# Editing a nanobody against a RidA family protein

The target was a RidA family protein from Alphaproteobacteria, possibly a single domain of it.

Target sequence: MPPSSRPSSIRRLEPTGRLSQAVVWRGLVRISGQVAGERPPADIEAQTRLVLERLDTRLAEAGTDRLHLLSAEVFLADMADFAAMNRVWEAWIDPQAQPARITVQTPMTRPDWRVAVAAWAVLPER

Starting nanobody (VHH) binder: QVQLQESGGGLVQAGGSLRLSCAASGSISNIWAMGWYRQAPGKQREFVAISTERIISYAGSVKGRFTISRDNAKNTVYLQMNSLEPEDTAVYYCNVLAGRDSYWGQGTQVTVSA

Structure prediction before any mutation:
């Protein structure tokens, strides 16, 4: 039920010239792939912790939290890291609020980024 | 279980400063984030700032004017608000994320007069 002018208001969070870090529309939150920054730790578990911490900040900026995740897309540079990534993920996720999830191997845009996570979430109900 | 006590709100003229405090008490373990949100009359609650273990993030509208900080020994988060504008008028809420739970303060009013 948007206004009669342009399409419903879309909030764009932390925009760059290329993308928004998160987008919010009608209670739906889409978060861009989070990576471990400009100086990523070499260790995959350390990178995963930082990526998930960045995801937490994006969720908070949008007005939600990890308990409201709908889905997550996990990208690994090397599938050999799957078990180590999962150890961190399982310590981080609420076992009664797990999102849908897919994990795929793919080349990263920088060789020192070993993991990226994108997500969908919802805003808490009013 | 966890109680949040906010303080530091009030009335200030545009250009002025205020410092909000929020102390968490009770059975607290594993605080992984503390932050601030605000709600102006007739508007939805909006994000202001968050501090996690390694990351501090701000809403674009407050960057450069507001600073979040923590005193972990006291389980207290602060929001230093400088160069206040009338558009900053709102009830400010503290949010504490501990374990699997999210805790909210009762809110403190900040009013910025022109």
């Amino acid at each position: 039920m948007p206004p009669s002018s342009r399409p419903s208001s879309i909030r764009r969070l932390e925009p760059t010239g290329r993308l928004s870090q998160a987008v919010v529309w009608r209670g739906l939150v889409r978060i861009s792939g989070q990576v471990a920054g400009e100086r990523p730790p070499a260790d995959i578990e350390a990178q995963t912790r930082l990526v998930l911490e960045r995801l937490d900040t994006r969720l908070a900026e949008a007005g939600t939290d990890r308990l409201h995740l709908l889905s997550a897309e996990v990208f690994l540079a090397d599938m050999a890291d799957f078990a180590a990534m999962n150890r961190v993920w399982e310590a981080w996720i609420d076992p009664q609020a797990q999102p849908a999830r897919i994990t795929v191997q793919t080349p990263m845009t920088r060789p020192d980024w070993r993991v990226a996570v994108a997500a969908w979430a919802v805003l808490p109900e009013r | 279980q966890v109680q949040l006590q906010e303080s530091g709100g009030g009335l200030v003229q545009a250009g002025g400063s205020l410092r909000l405090s929020c102390a968490a008490s009770g059975s607290i373990s594993n605080i992984w984030a503390m932050g601030w949100y605000r709600q102006a009359p007739g508007k939805q609650r909006e994000f202001v700032a968050i501090s996690t273990e390694r990351i501090i993030s701000y809403a674009g509208s407050v960057k450069g004017r507001f600073t979040i900080s923590r005193d972990n020994a006291k389980n207290t988060v602060y929001l230093q608000m400088n160069s206040l504008e009338p558009e900053d008028t709102a009830v400010y809420y503290c949010n504490v994320l501990a374990g699997r739970d999210s805790y909210w303060g009762q809110g403190t009013q900040v009013t910025v007069s022109a």

Residues are numbered sequentially along each chain, without an antibody numbering scheme. The site centered on a helical stretch of the target from Arg49 to Glu61, where charged side chains surrounded Leu50, Leu52, Thr57 and Ala60. Beside it lay a loop carrying Arg66 and a helix running through Trp92 into a loop at Asp94. The starting binder met this surface mainly through CDR2, with help from CDR1, CDR3 and the framework.

Every structure and outcome here is a prediction, and no measurement of binding was involved. Each variant was made from, and compared with, the best design so far, called the parent.

## Variant 1: I55L

The calculation favored I55L, in CDR2. Leucine rested against the same target residues as isoleucine: Leu50, Glu53, Arg54 and Thr57. Elsewhere, binder Ser57 gained contact with target Thr57 and binder Arg100 with target Gln96, while binder Glu53 lost a backbone hydrogen bond. Moving the branch one carbon outward may have improved the fit against the helix. This variant became the parent.

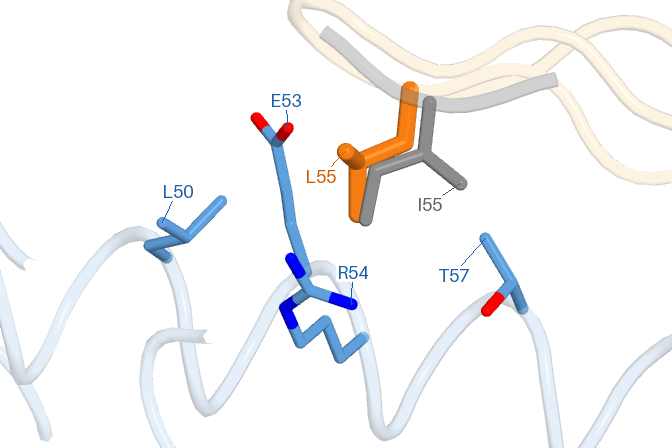
I55L beside target Leu50, Glu53, Arg54 and Thr57, with the old side chain gray, the new one orange and target residues blue. Dashes in these pictures mark polar contacts in a single prediction; some don't hold up in repeat predictions, and the text doesn't count them.

## Variant 2: R100A

R100A, in CDR3, was strongly disfavored. The arginine had formed a salt bridge with target Asp94 and lain against Gln96. With alanine, the complex could not be modelled with confidence. A methyl group offers neither reach nor charge, so the edit probably removed an anchor for the loop.

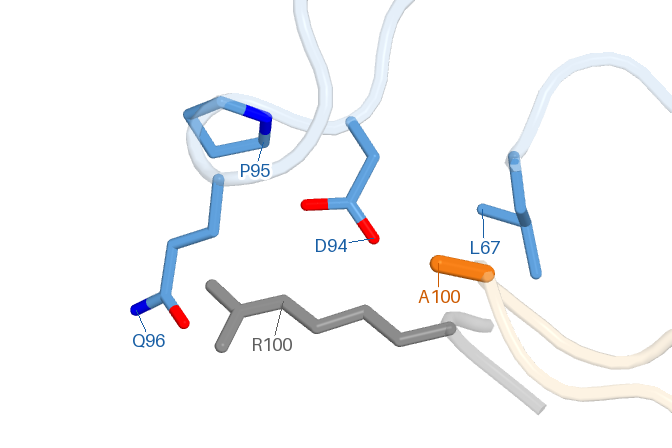
R100A laid onto the parent's pose, with target Leu67, Asp94, Pro95 and Gln96.

## Variant 3: L97N

The calculation also strongly disfavored the CDR3 edit L97N. Both leucine and asparagine only grazed target Asp65, so the contacts did not explain the result. One possibility is that a nonpolar side chain here supported the loop's shape.

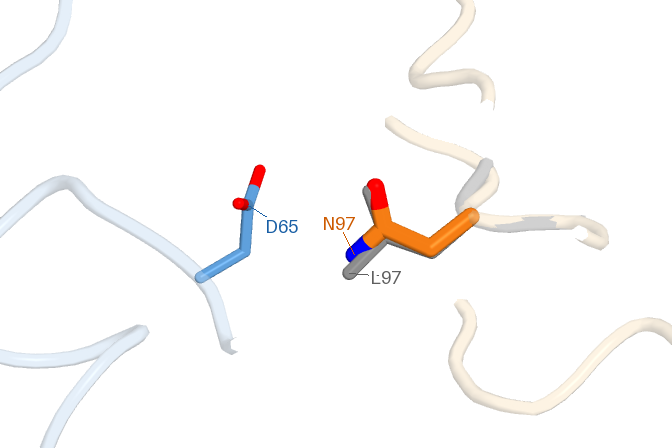
L97N near target Asp65.

## Variant 4: I50L

I50L, in CDR2, was disfavored. Either side chain sat against target Thr57 and Ala60, a small patch suited to aliphatic groups. With the partners unchanged, the cause was unclear, though isoleucine's branch near the backbone may have fitted this spot better.

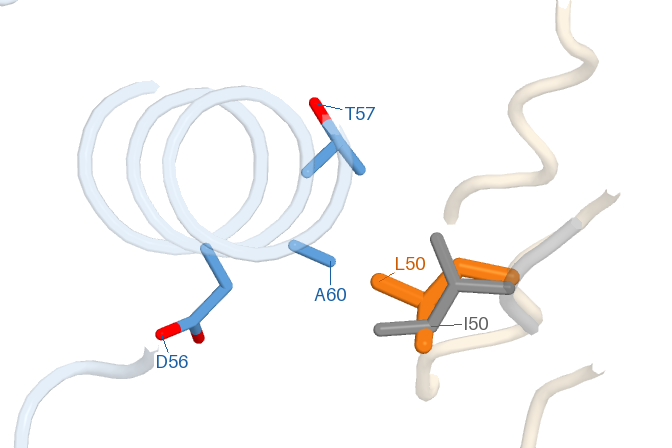
I50L with target Asp56, Thr57 and Ala60.

## Variant 5: W32F

Making W32F in CDR1 gave a variant that the calculation disfavored. Tryptophan had spanned target Asp56 and Arg66, whereas phenylalanine kept only Arg66. The smaller ring apparently covered too little of the surface.

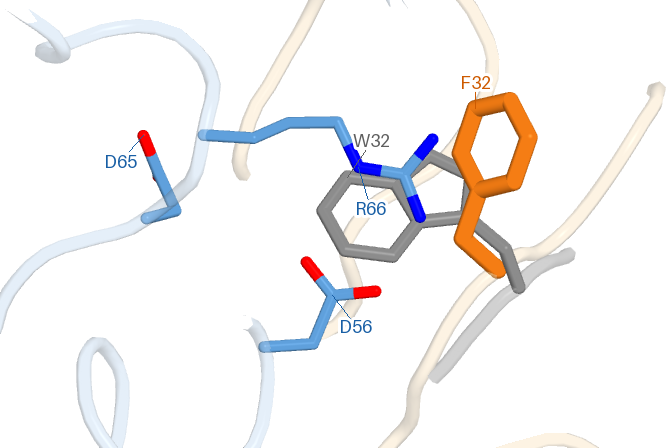
W32F with target Asp56, Asp65 and Arg66.

## Variant 6: A59G

The calculation was essentially indifferent to A59G, at the end of CDR2. Alanine had just brushed target Glu14, and glycine made no lasting contact, suggesting that the methyl group contributed little. The parent was retained.

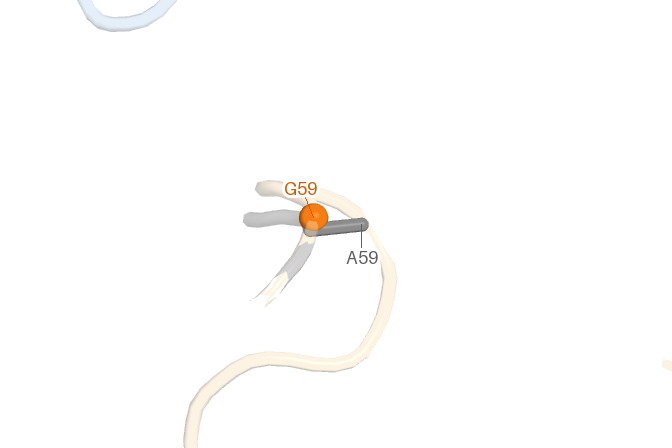
A59G, with no target residue close enough to be drawn.

## Variant 7: S57N

S57N, in CDR2, was heavily disfavored. Serine had hydrogen-bonded to target Glu61 while nestling against target Thr57. Asparagine kept the bond but lost the Thr57 contact. Hydrogen bonding alone was therefore insufficient, and serine's small size probably mattered too.

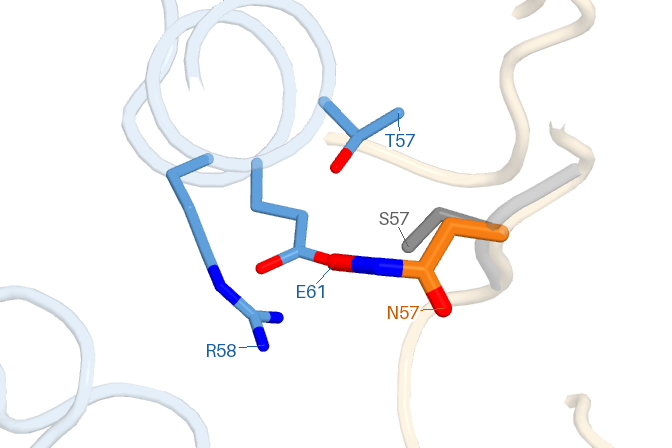
S57N with target Thr57, Arg58 and Glu61.

## Variant 8: Y58S and S102D

Together, Y58S in CDR2 and S102D in CDR3 were strongly disfavored. Binder Tyr58 had made only glancing contact with target Glu14, as had binder Ser102 with target Asp65, yet the variant yielded no reliable pose. The new aspartate might have repelled Asp65, or losing the tyrosine might have unsettled the binder's fold. Neither edit was tested alone.

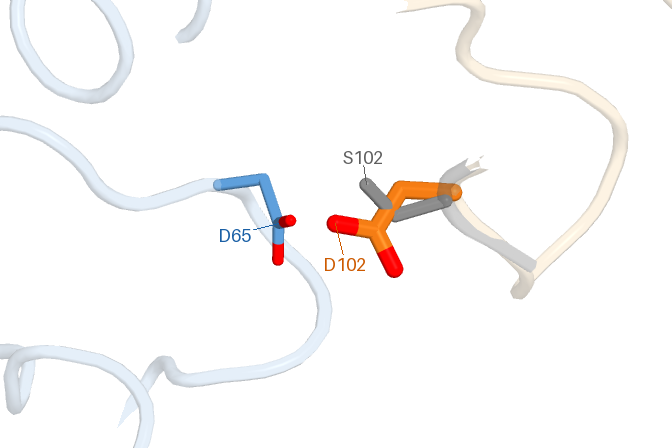
S102D laid onto the parent's pose, near target Asp65.

## Variant 9: D101R

The calculation strongly favored D101R, in CDR3. Aspartate had been in marginal contact with target Leu67, and arginine had no consistent partner, but the binder settled into a different pose. Binder Trp32 moved from target Asp56 and Arg66 onto Arg49 and Leu52. Binder Asn30 gained a hydrogen bond to target Arg49, while framework Tyr37 lost its bond to the backbone of target Ala60.

The benefit thus seemed indirect: reversing the charge may have changed how CDR3 sat, letting CDR1 engage the helix more fully. This variant became the parent, carrying I55L and D101R.

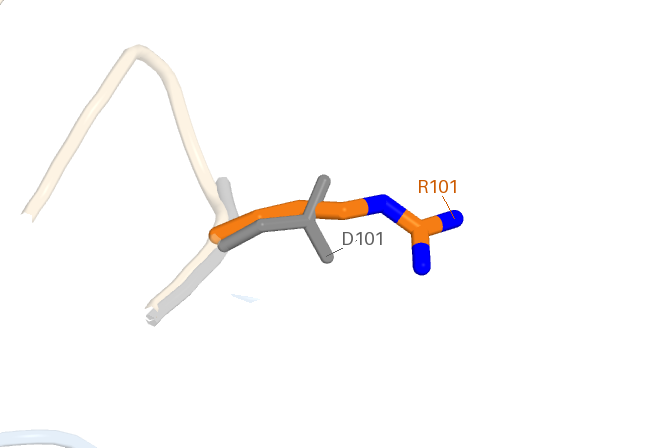
D101R, with the old binder laid onto the new pose and no target residue close enough to be drawn.

## Variant 10: W32Q and R54W

Pairing W32Q in CDR1 with R54W in CDR2 was strongly disfavored. In the parent, binder Trp32 lay against target Arg49, Leu52, Glu53 and Trp92, and binder Arg54 touched target Leu50 and formed a salt bridge with target Glu53. The variant had no dependable docking arrangement. Losing the broad ring at 32 was a plausible cause, consistent with W32F, but the added bulk at 54 could also have contributed.

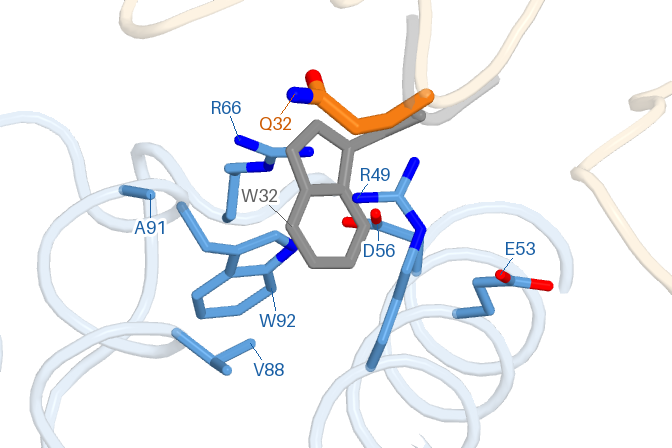
W32Q laid onto the parent's pose, with target Arg49, Glu53, Asp56, Arg66, Val88, Ala91 and Trp92.

## Variant 11: G99V

G99V, in CDR3, was sharply disfavored by the calculation. Glycine's backbone had hydrogen-bonded to target Arg66, whereas valine merely skimmed target Leu67 and Asp94. Binder Asn30 and Trp32 lost their hold on target Arg49, and the earlier contacts of binder Trp32 with Arg66 and Tyr37 with Ala60 returned. Glycine permits backbone angles that valine resists, which may have been necessary for the parent's pose.

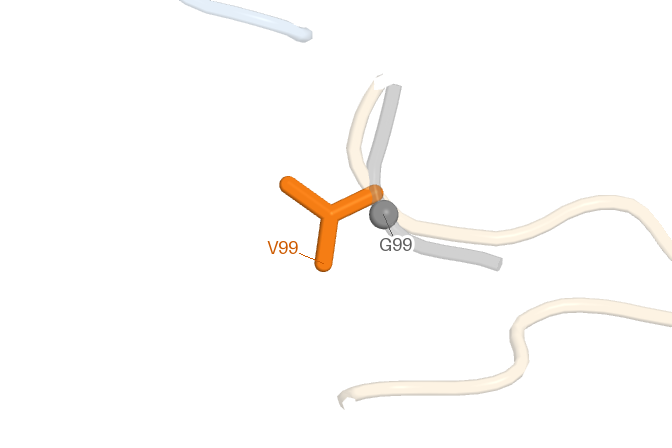
G99V, with the old binder laid onto the new pose and no target residue close enough to be drawn.

## Variant 12: I31M

I31M, in CDR1, was neither favored nor disfavored. Both residues hydrogen-bonded to target Arg49 through their backbone, which probably explained why the side chain mattered little. Binder Asn30 added a bond to the backbone of target Ala91 without a clear benefit, and the edit was not kept.

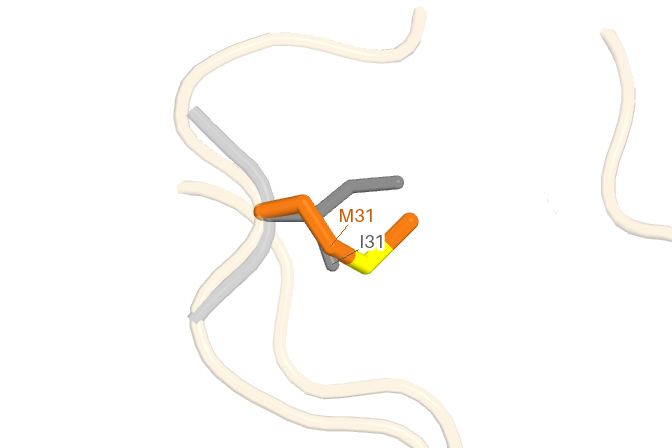
I31M, with no target residue close enough to be drawn.

## Variant 13: E53L and R54S

The calculation disfavored the CDR2 pair E53L and R54S. Binder Glu53 had formed a salt bridge with target Arg49, despite lying near the like-charged target Glu53, and leucine could not replace that bridge. Binder Ser54 hydrogen-bonded to target Glu53 but lacked arginine's salt bridge to it and contact with target Leu50. Binder Asn30 also lost its bond to Arg49. These losses probably outweighed any relief of charge repulsion, though the two edits could not be separated.

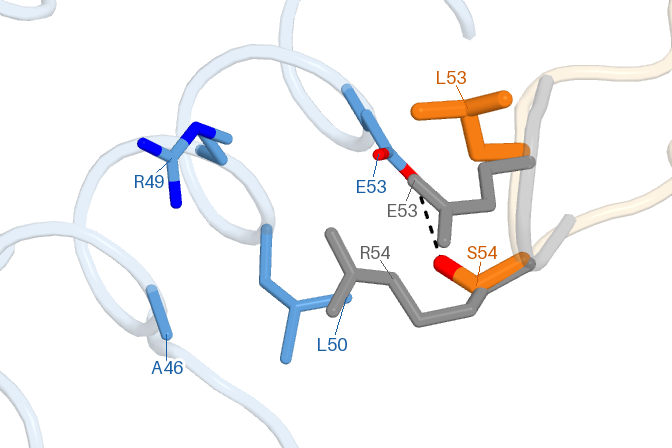
E53L and R54S with target Ala46, Arg49, Leu50 and Glu53.

## Variant 14: E53N and S57D

Another CDR2 pair, E53N and S57D, was heavily disfavored. No convincing pose emerged. Asparagine removed the charge that had paired with target Arg49, while aspartate put a negative charge where serine had hydrogen-bonded to target Glu61. Either change could have been responsible.

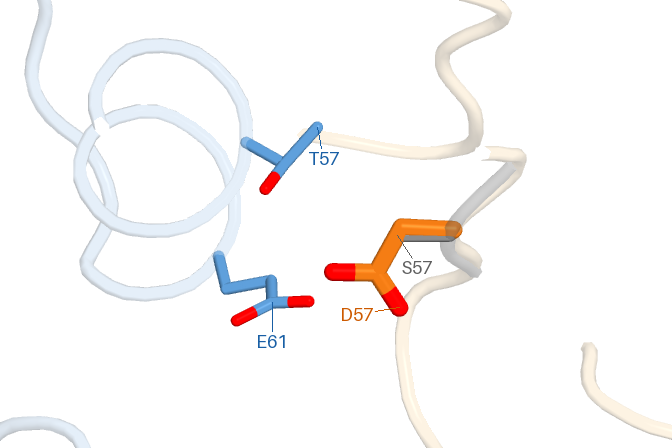
S57D laid onto the parent's pose, with target Thr57 and Glu61.

## Variant 15: L97Y

L97Y, in CDR3, was strongly disfavored. In this parent, leucine fitted against target Asp56 and Arg66. Tyrosine lay against target Asp65 instead, and the pose shifted. Binder Trp32 returned to Asp56 and Arg66, leaving target Arg49 and Leu52, and binder Asn30 lost its bond to Arg49. Taken with L97N, this suggested that the position needed a nonpolar side chain of moderate size.

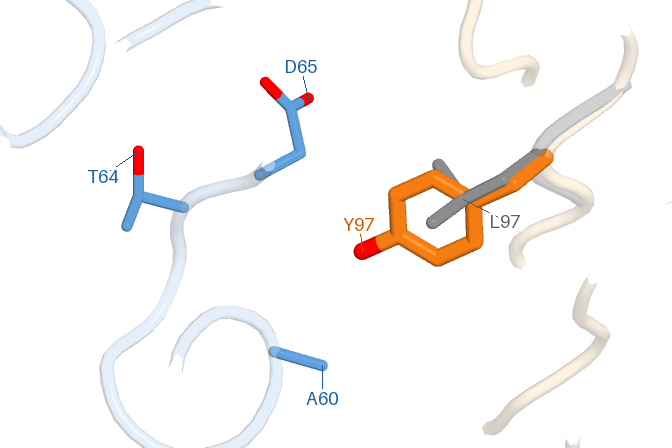
L97Y, with the old binder laid onto the new pose, beside target Ala60, Thr64 and Asp65.

## Variant 16: R54H and A98E

The calculation favored R54H in CDR2 combined with A98E in CDR3. Histidine kept the contact with target Leu50 and the backbone hydrogen bond to target Glu53, and it replaced the salt bridge to that glutamate with a hydrogen bond. It also removed a positive charge from beside target Arg49, a plausible source of the gain. Neither residue at binder position 98 touched the target consistently, but an indirect contribution could not be excluded. Both edits were kept.

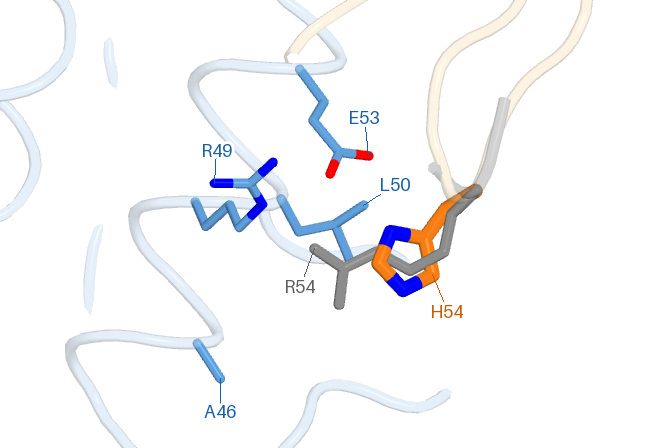
R54H with target Ala46, Arg49, Leu50 and Glu53.

## The final design

The last variant was the best overall, carrying R54H, I55L, A98E and D101R. Its interface was modelled with confidence, and the calculation strongly favored it over the starting binder.

Final sequence: QVQLQESGGGLVQAGGSLRLSCAASGSISNIWAMGWYRQAPGKQREFVAISTEHLISYAGSVKGRFTISRDNAKNTVYLQMNSLEPEDTAVYYCNVLEGRRSYWGQGTQVTVSA

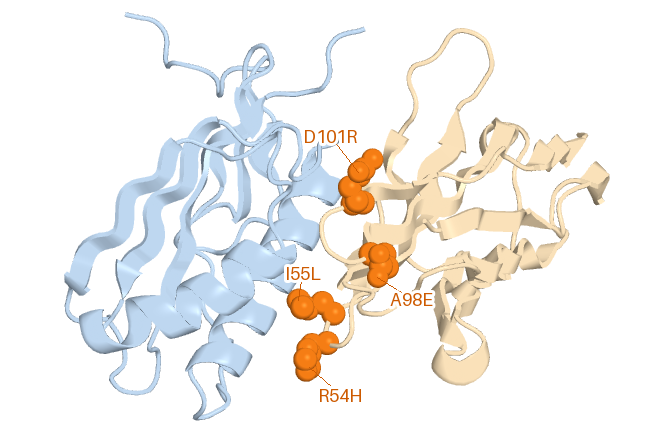
The final complex, with the target pale blue, the binder pale orange and side chains that differ from the start as orange spheres.

## What this target wants from a binder

Along the central helix, the predictions favored a large aromatic at binder position 32, where tryptophan finally spanned target Arg49, Leu52, Glu53, Arg66 and Trp92. Target Arg49 was also held by binder Asn30, the backbone of Ile31 and the negative charge of Glu53. At binder position 54, histidine touched target Leu50 and, like binder Thr52, hydrogen-bonded to target Glu53, although its advantage was seen only alongside A98E. Farther along, the preferred binder residues were isoleucine at 50, leucine at 55 and a small hydrogen-bond donor, serine, at 57 facing target Glu61.

In CDR3, the predictions favored leucine at 97 and glycine at 99, both meeting target Arg66. Arginine was preferred to alanine at 100, a comparison made only in the earlier pose, and it finally lay along target Ala91, Trp92, Ile93 and Pro95. Arginine was preferred to aspartate at 101 despite having no stable partner.

The predictions argued against shrinking binder residues 32 or 100, enlarging 57 or 99, and making 97 polar or bulky. Removing the charge at 53 was also disfavored, though only in paired edits. Positions 31 and 59 tolerated the modest changes tried, while edits that pulled CDR1 away from target Arg49 were consistently disfavored.